The target was a GIY-YIG domain-containing protein from the Patescibacteria group.

Target sequence: MFYVYILRTTANTLYSGQTNNLKRRVEEHATLGGRASKYIKRFLGCKLVYYEIWPTRSKAMRREIELKKLSHIEKETLIKQNQIPLTNF

Starting nanobody, numbered sequentially along the chain: QVQLVESGGGLVQAGGSLRLSCAASGSISSIYYEGWYRQAPGKQRELVAAIDDDDITNYADSVKGRFTISRDNAKNTVYLQMNSLKPGDTAVYYCNLNQRSGLLFIGYWGQGTQVTVSS

Predicted structure:
């Protein structure tokens, strides 16, 4: 399975990404280690606030492009309207 | 608004079969993704099976070869056929339906149906 996700930073900015292993990727960002994105490393922390599940990598990649076109307010709307269980991420 | 109603749960002996149904009603449009999740007592809700708008399916490793997701678009209903059931499949099963409006998604959840597999 493939995931498209949004992280909220300590500065209340929103970062979107795509992965085939959401738990590992969230842990990489949360530890601020060498595999965390350059963007996320600029902040003191982040948390997972939204994800989507896609059956193929190509669909997940297309959706990630779409998410990056959304404004901050539109991403906040997406997060608020979609209460997906976020535990263990 | 969309309402989802699961049915078909119950008590079954190990090795048995059940078929779950998820009927959707209300303002249904532009479905891009439907799925089945389960949650056992004291555990996290986990994805079991999913089907997209191109009928591409995905399954959790623990259910591959035993469970089948299918869809009847005329009835706005998604099914989960569960075969070779094991005690570890005991959980509340939830259906999930996701609609798209432009770039925004809206997800809906059903109330759940209990599946209990006895040894």
């Amino acid at each position: 399975m493939f995931y498209v996700y949004i992280l909220r930073t300590t500065a209340n900015t929103l970062y979107s990404g795509q992965t085939n292993n959401l738990k590992r990727r969230v842990e990489e960002h949360a530890t601020l280690g060498g595999r965390a994105s350059k963007y996320i490393k600029r902040f003191l922390g982040c948390k997972l606030v939204y994800y989507e599940i896609w059956p193929t990598r190509s669909k997940a990649m297309r959706r990630e492009i779409e998410l990056k076109k959304l404004s901050h307010i539109e991403k906040e709307t997406l997060i608020k309207q979609n209460q997906i269980p976020l535990t263990n991420f | 608004q969309v309402q989802l109603v699961e049915s078909g749960g119950g008590l079954v002996q190990a090795g048995g079969s059940l078929r779950l149904s998820c009927a959707a009603s209300g303002s249904i449009s532009s479905i891009y993704y439907e799925g089945w999740y389960r949650q056992a007592p004291g555990k996290q809700r986990e994805l079991v099976a999913a089907i997209d708008d191109d009928d591409i399916t995905n399954y959790a490793d623990s259910v591959k070869g035993r469970f089948t997701i299918s869809r009847d678009n005329a009835k706005n209903t998604v099914y989960l056929q569960m075969n070779s059931l094991k005690p570890g499949d005991t959980a509340v099963y939830y259906c999930n339906l996701n609609q798209r409006s432009g770039l925004l998604f809206i997800g809906y959840w059903g109330q759940g149906t209990q599946v209990t597999v006895s040894s």

All structures here were computed rather than measured, so every effect on binding is a prediction.

The first variant combined Y32L in CDR1 with F105E in CDR3. The binder's Y32 had rested against target W54, while its F105 lay against target E52, W54 and R63 and made a backbone hydrogen bond to N82. The calculation disfavored the pair. No reliable bound structure emerged, so new contacts could not be assigned. A carboxylate near target E52 may have been a poor substitute for a nonpolar ring, although the two changes were not separated.

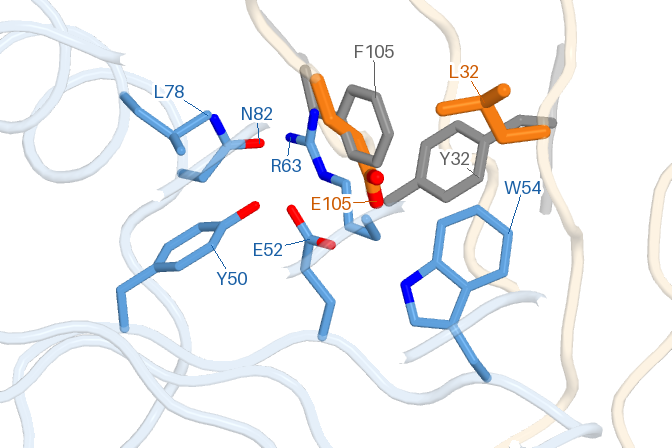
F105E and Y32L near target E52, W54 and R63, with old side chains in gray, new ones in orange and target residues in blue. Here and below, any dashes link polar atoms that lie close in one sampled model; only those that persist from model to model count as bonds in the text.

R100N and F105K came next. Binder R100 had formed a salt bridge with target E66, close to the like charge of R63, and F105 had contacted E52, W54 and R63. This variant scored below the parent, and its placement on the target was again uncertain. Asparagine could not preserve the salt bridge, and lysine may have brought unwelcome positive charge toward target R63.

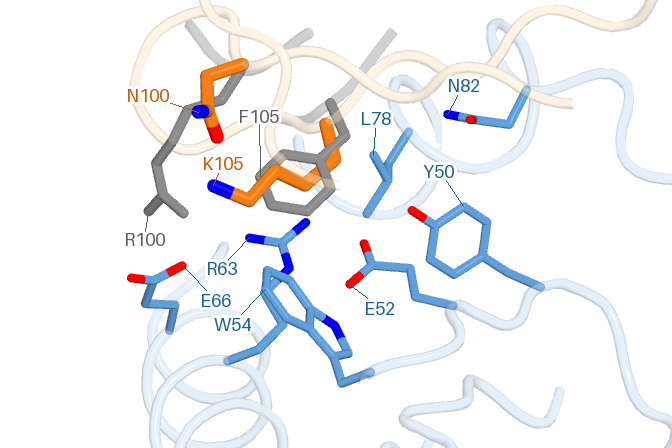
F105K and R100N with target E52, W54, R63 and E66.

F105Y alone added a hydroxyl to the binder ring that lay against target E52, W54 and R63. The change was expected to hurt binding. Without a dependable model of the complex, the cause remained unclear, but the site may have lacked either room or a hydrogen-bonding partner for the hydroxyl.

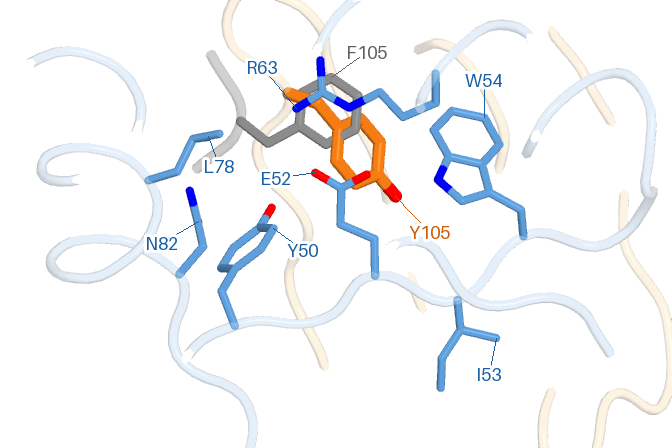
F105Y among target Y50, E52, W54, R63 and L78.

Y32P was paired with I106T. Binder Y32 had contacted target W54, whereas I106 in CDR3 had only grazed Q81 and N82. The variant was superior by the score and became the parent. P32 kept the contact with W54, and T106 hydrogen-bonded to Q81. Binder Y33 shifted from target I53 to E52 and W54, and binder L104 reached T77. Threonine plausibly suited its polar neighbors better than isoleucine, and proline may have stiffened CDR1, but neither change was tested alone.

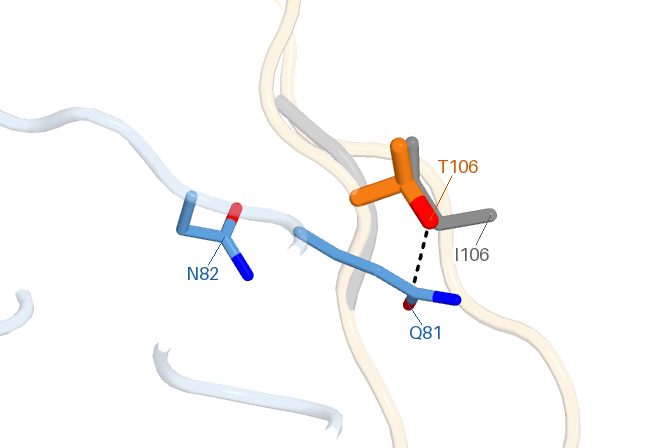
I106T beside target Q81 and N82.

N58I replaced a CDR2 asparagine that had touched target M1 and P55 and hydrogen-bonded to the P55 backbone. The calculation favored it, and it was carried forward. I58 gave up the hydrogen bond but lay against target M1, I53, W54 and P55. Elsewhere, binder L103 gained target K69, while the contacts of binder Y33 with E52 and I56 with T56 disappeared. On this largely nonpolar patch, a branched hydrocarbon was apparently worth more than the polar bond.

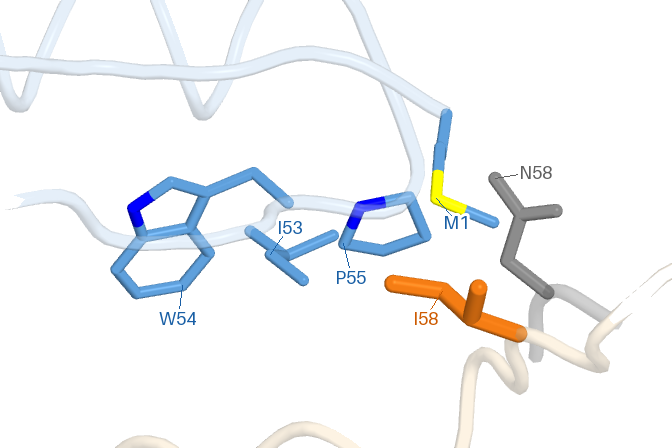
N58I against target M1, I53, W54 and P55.

L103I and F105N both altered CDR3. Binder L103 had lain along target E66, K69 and L70, with its backbone bonded to R63, and F105 still contacted E52, W54 and R63. The variant was expected to be a weaker binder than the parent. I103 lost K69, and N105 exchanged the ring's packing for a hydrogen bond to target Y50, though both backbone bonds survived. Binder T106 settled against target Q81, but L104 left T77 and Y37 left P85. The new polar bond probably could not repay the lost packing.

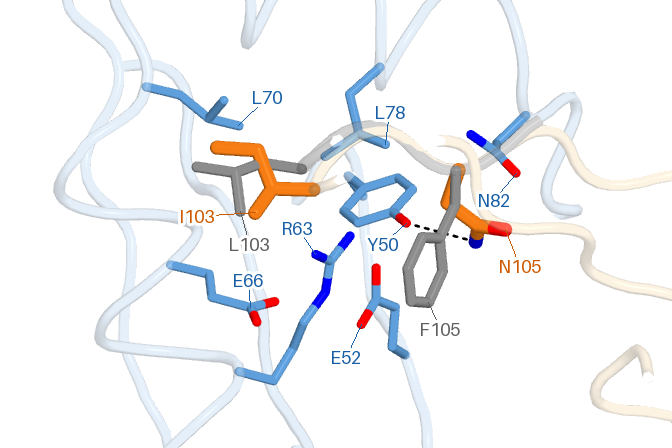
F105N and L103I with target Y50, E52, R63, E66 and L70.

I58Y and T106W introduced two aromatic side chains. Binder I58 had covered target M1, I53, W54 and P55, and T106 had hydrogen-bonded to Q81. This variant scored far below the parent. Y58 retained only M1, and W106 leaned on Q81 without the hydrogen bond. Binder L104 moved from target T77 to L78, L103 lost K69, and Y37 lost P85. Such scattered losses suggested that one or both rings were too bulky for the binder to seat as before.

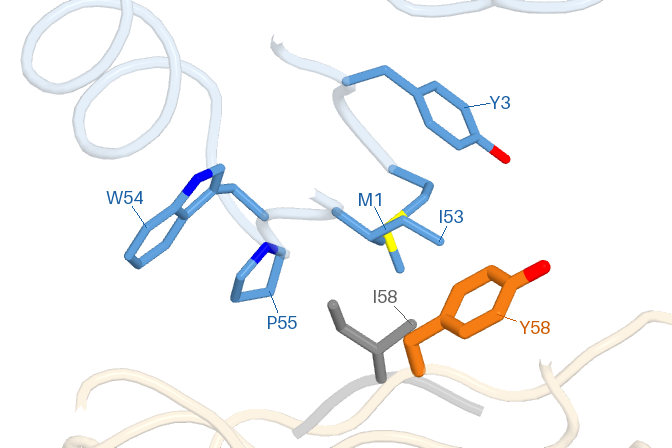
I58Y near target M1, I53, W54 and P55.

D54Q removed a CDR2 charge that had formed a salt bridge with target K59. The calculation rated it about level with the parent, which was retained. Q54 hydrogen-bonded to the same lysine, and binder L103 lost touch with target K69. Since the binder's D52 and D53 also paired with K59, the charge at position 54 was probably dispensable.

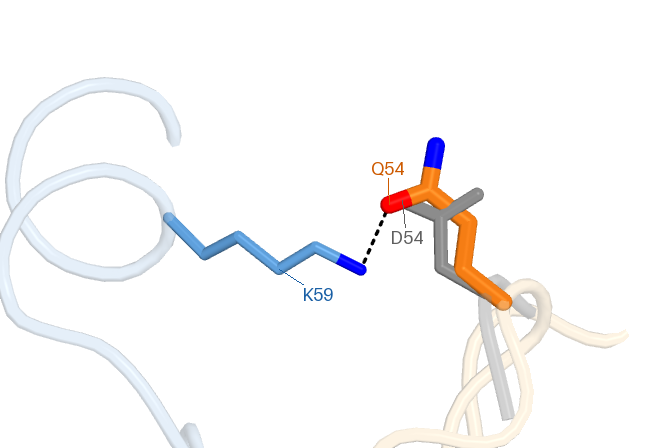
D54Q beside target K59.

T106R put a long, charged side chain in place of the binder threonine bonded to target Q81. It was expected neither to help nor to hurt appreciably, and it was not adopted. R106 lay against Q81 without that bond. Binder G107 also lost its backbone bond to Q81, and Y37 lost target P85. The threonine's hydrogen bond therefore seemed replaceable, perhaps because a flexible arginine could supply some packing while leaving its charge in solvent.

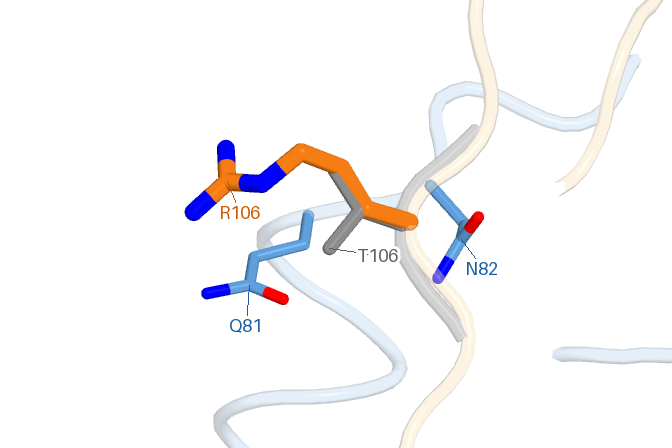
T106R beside target Q81 and N82.

L103G deleted the binder side chain that had spanned target E66, K69 and L70. The result was inferior by the score. G103 preserved the backbone hydrogen bond to target R63 but none of the packing. Leucine had probably contributed by covering L70 and the hydrocarbon portions of the two charged residues, and glycine may also have loosened the loop.

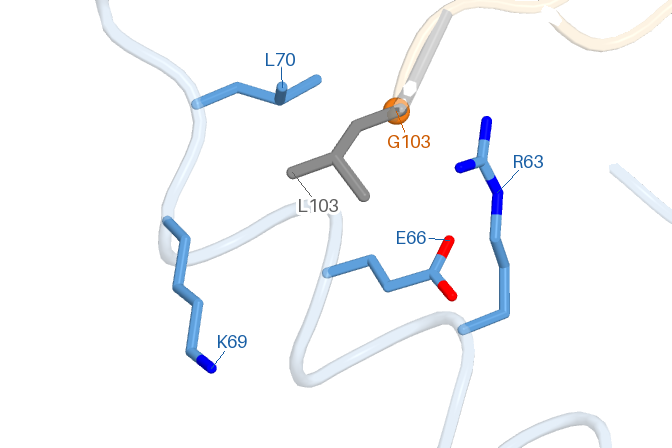
L103G with target R63, E66, K69 and L70.

Y33L and I56A reduced two binder side chains. In the parent's model, Y33 of CDR1 touched target I53, and I56 of CDR2 touched P55. The pair was expected to help binding and gave the new parent. L33 lay against target W54, which binder D52 now also reached, while A56 only brushed P55 and T56. Binder I58 lost I53 and W54, and Q44 lost a hydrogen bond to the backbone of target N88. Smaller side chains may have let the loops settle around W54, but the mixed contact changes did not clearly explain the gain.

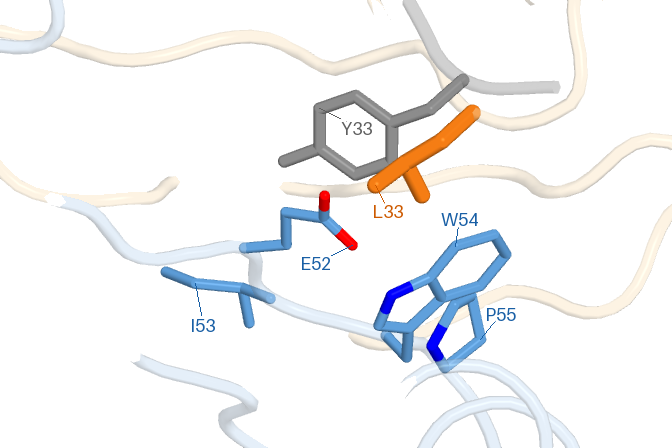
Y33L near target E52, I53, W54 and P55.

P32A was combined with T106S. By this stage binder P32 made only marginal contact with target W54, and T106 still hydrogen-bonded to Q81. The variant was disfavored by the calculation. A32 remained at the fringe of W54 and S106 kept the bond, while binder L103 lost target K69. These small differences offered little explanation, although giving up the proline ring or the threonine methyl could have made a loop more mobile.

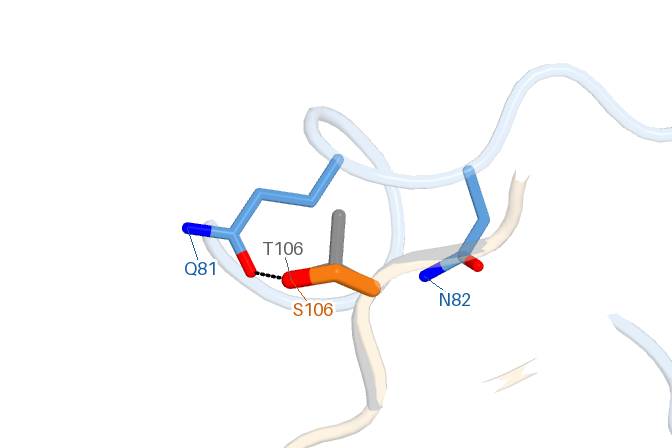
T106S beside target Q81 and N82.

A50V and I58V redistributed bulk within CDR2. Binder A50 had scarcely reached target I53 and P55, and I58 had rested on M1 and P55. The score was essentially unchanged, and the parent stayed. V50 made fuller contact with I53 and P55, V58 kept both of its partners, and binder A56 gained P55. The patch seemed to accept more than one arrangement of compact aliphatic residues.

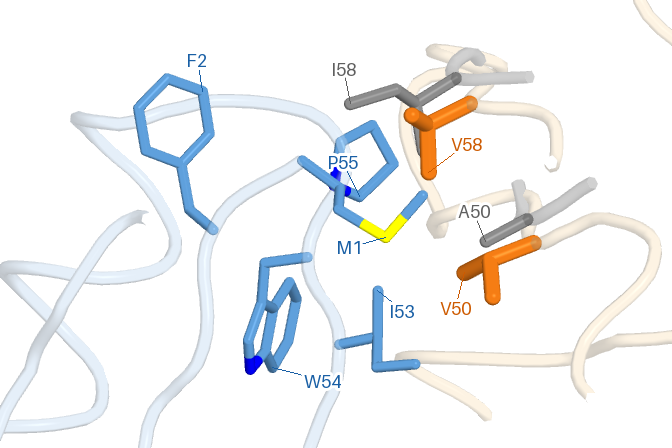
I58V and A50V with target M1, I53, W54 and P55.

I51V and Y59R altered binder residues that lay just within reach of target P55 and M1, respectively. The calculation showed no real preference, and neither change was kept. V51 and R59 remained equally peripheral, which probably explained why even a new charge mattered so little.

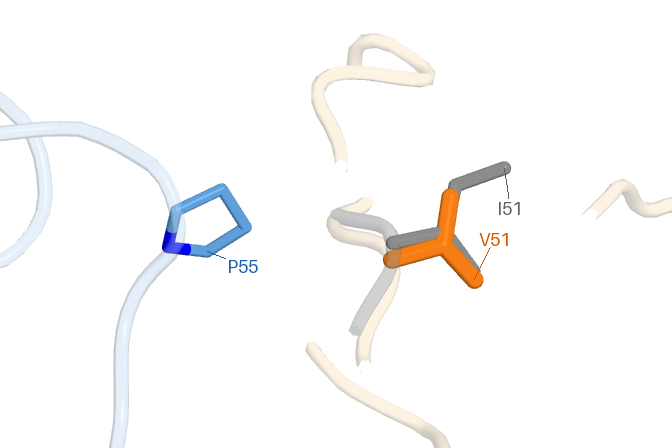
I51V near target P55.

T57S removed a methyl group from a CDR2 residue that had only skimmed target P55. This variant scored about the same as the parent and did not replace it. S57 made similarly faint contact, and binder Q44 lost its contact with target N88. The methyl apparently contributed little to the interface.

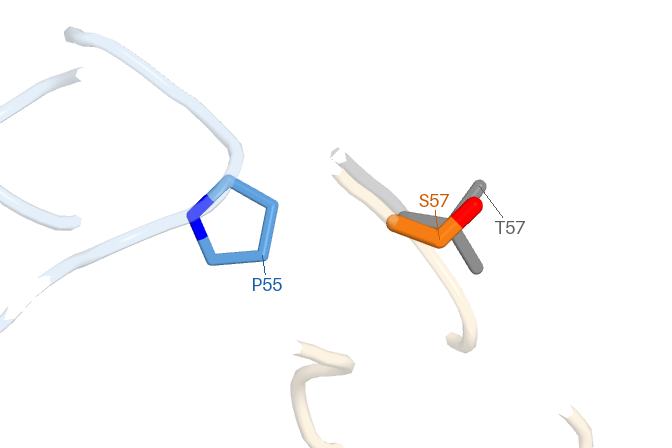
T57S near target P55.

P32A was then tried with F105L. Binder P32 sat at the edge of target W54, and F105 lay against E52, W54 and R63. Weaker binding was expected for this variant. A32 stayed marginal, while L105 kept R63 and the backbone bond to N82 but lost E52 and W54. Binder L33 gained target P55, whereas L104 lost T77 and W109 lost P85. Leucine seemed unable to cover the same surface as the flat ring, though P32A, present in an earlier disfavored pair, may have shared responsibility.

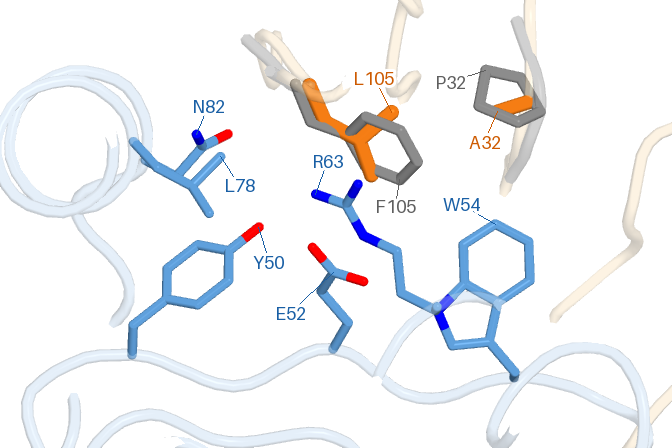
F105L and P32A with target E52, W54, R63 and N82.

R100Y and T106Q replaced the binder's salt bridge partner for target E66 and its hydrogen-bonding partner for Q81. The combination scored below the parent. Y100 lay against E66 and hydrogen-bonded to it, but Q106 hardly reached Q81. Binder P32 drew closer to target W54, and W109 lost P85. Because arginine had been tolerated at position 106 without a hydrogen bond, the missing salt bridge was a plausible cause, though it was not isolated.

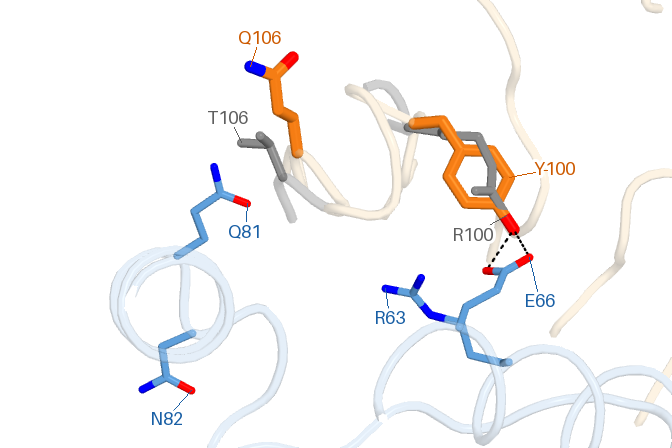
R100Y and T106Q with target R63, E66, Q81 and N82.

The best design overall carried Y32P, Y33L, I56A, N58I and I106T. It scored far above the starting nanobody, and its interface was predicted with confidence.

Final sequence: QVQLVESGGGLVQAGGSLRLSCAASGSISSIPLEGWYRQAPGKQRELVAAIDDDDATIYADSVKGRFTISRDNAKNTVYLQMNSLKPGDTAVYYCNLNQRSGLLFTGYWGQGTQVTVSS

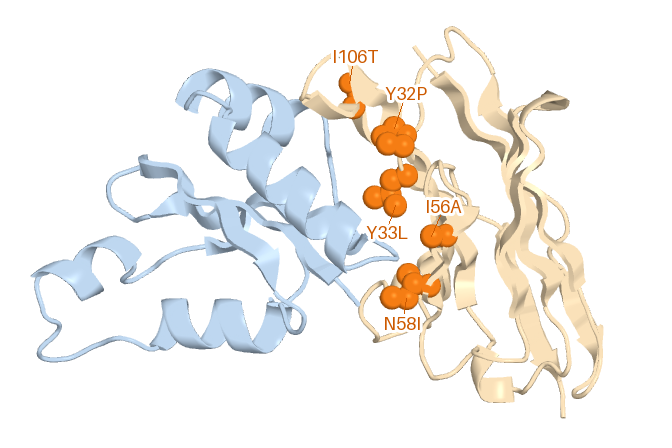
The whole final complex, with the target in pale blue, the binder in pale orange and side chains that differ from the start as orange spheres.

Against this target, the predictions favored a CDR3 with phenylalanine at 105 against target E52, W54 and R63, and leucine at 103 across E66, K69 and L70. Binder L104, never varied, extended this packing to target L70, E74 and T77. Arginine at 100, paired with target E66, appeared worth keeping, although it was only replaced alongside other changes. Threonine at 106 suited target Q81, but arginine served about equally well.

On the target's nonpolar patch from M1 and I53 to P55, the calculation favored compact aliphatic side chains: isoleucine at binder position 58, or valine when accompanied by V50, and leucine at 33 together with alanine at 56. Proline at 32 belonged to a favored pair. Acidic residues at binder positions 52 to 54 met target K59, with glutamine tolerated at 54, while positions 51, 57 and 59 accepted the changes tried. The unvaried framework residues Q44, R45, L47 and W109 completed the interface.

The predictions argued against tyrosine at 105 and glycine at 103, each tested alone, and strongly against bulky aromatics at 58 and 106 together. Every other variant that replaced F105 or P32 was also disfavored, although each contained a second change.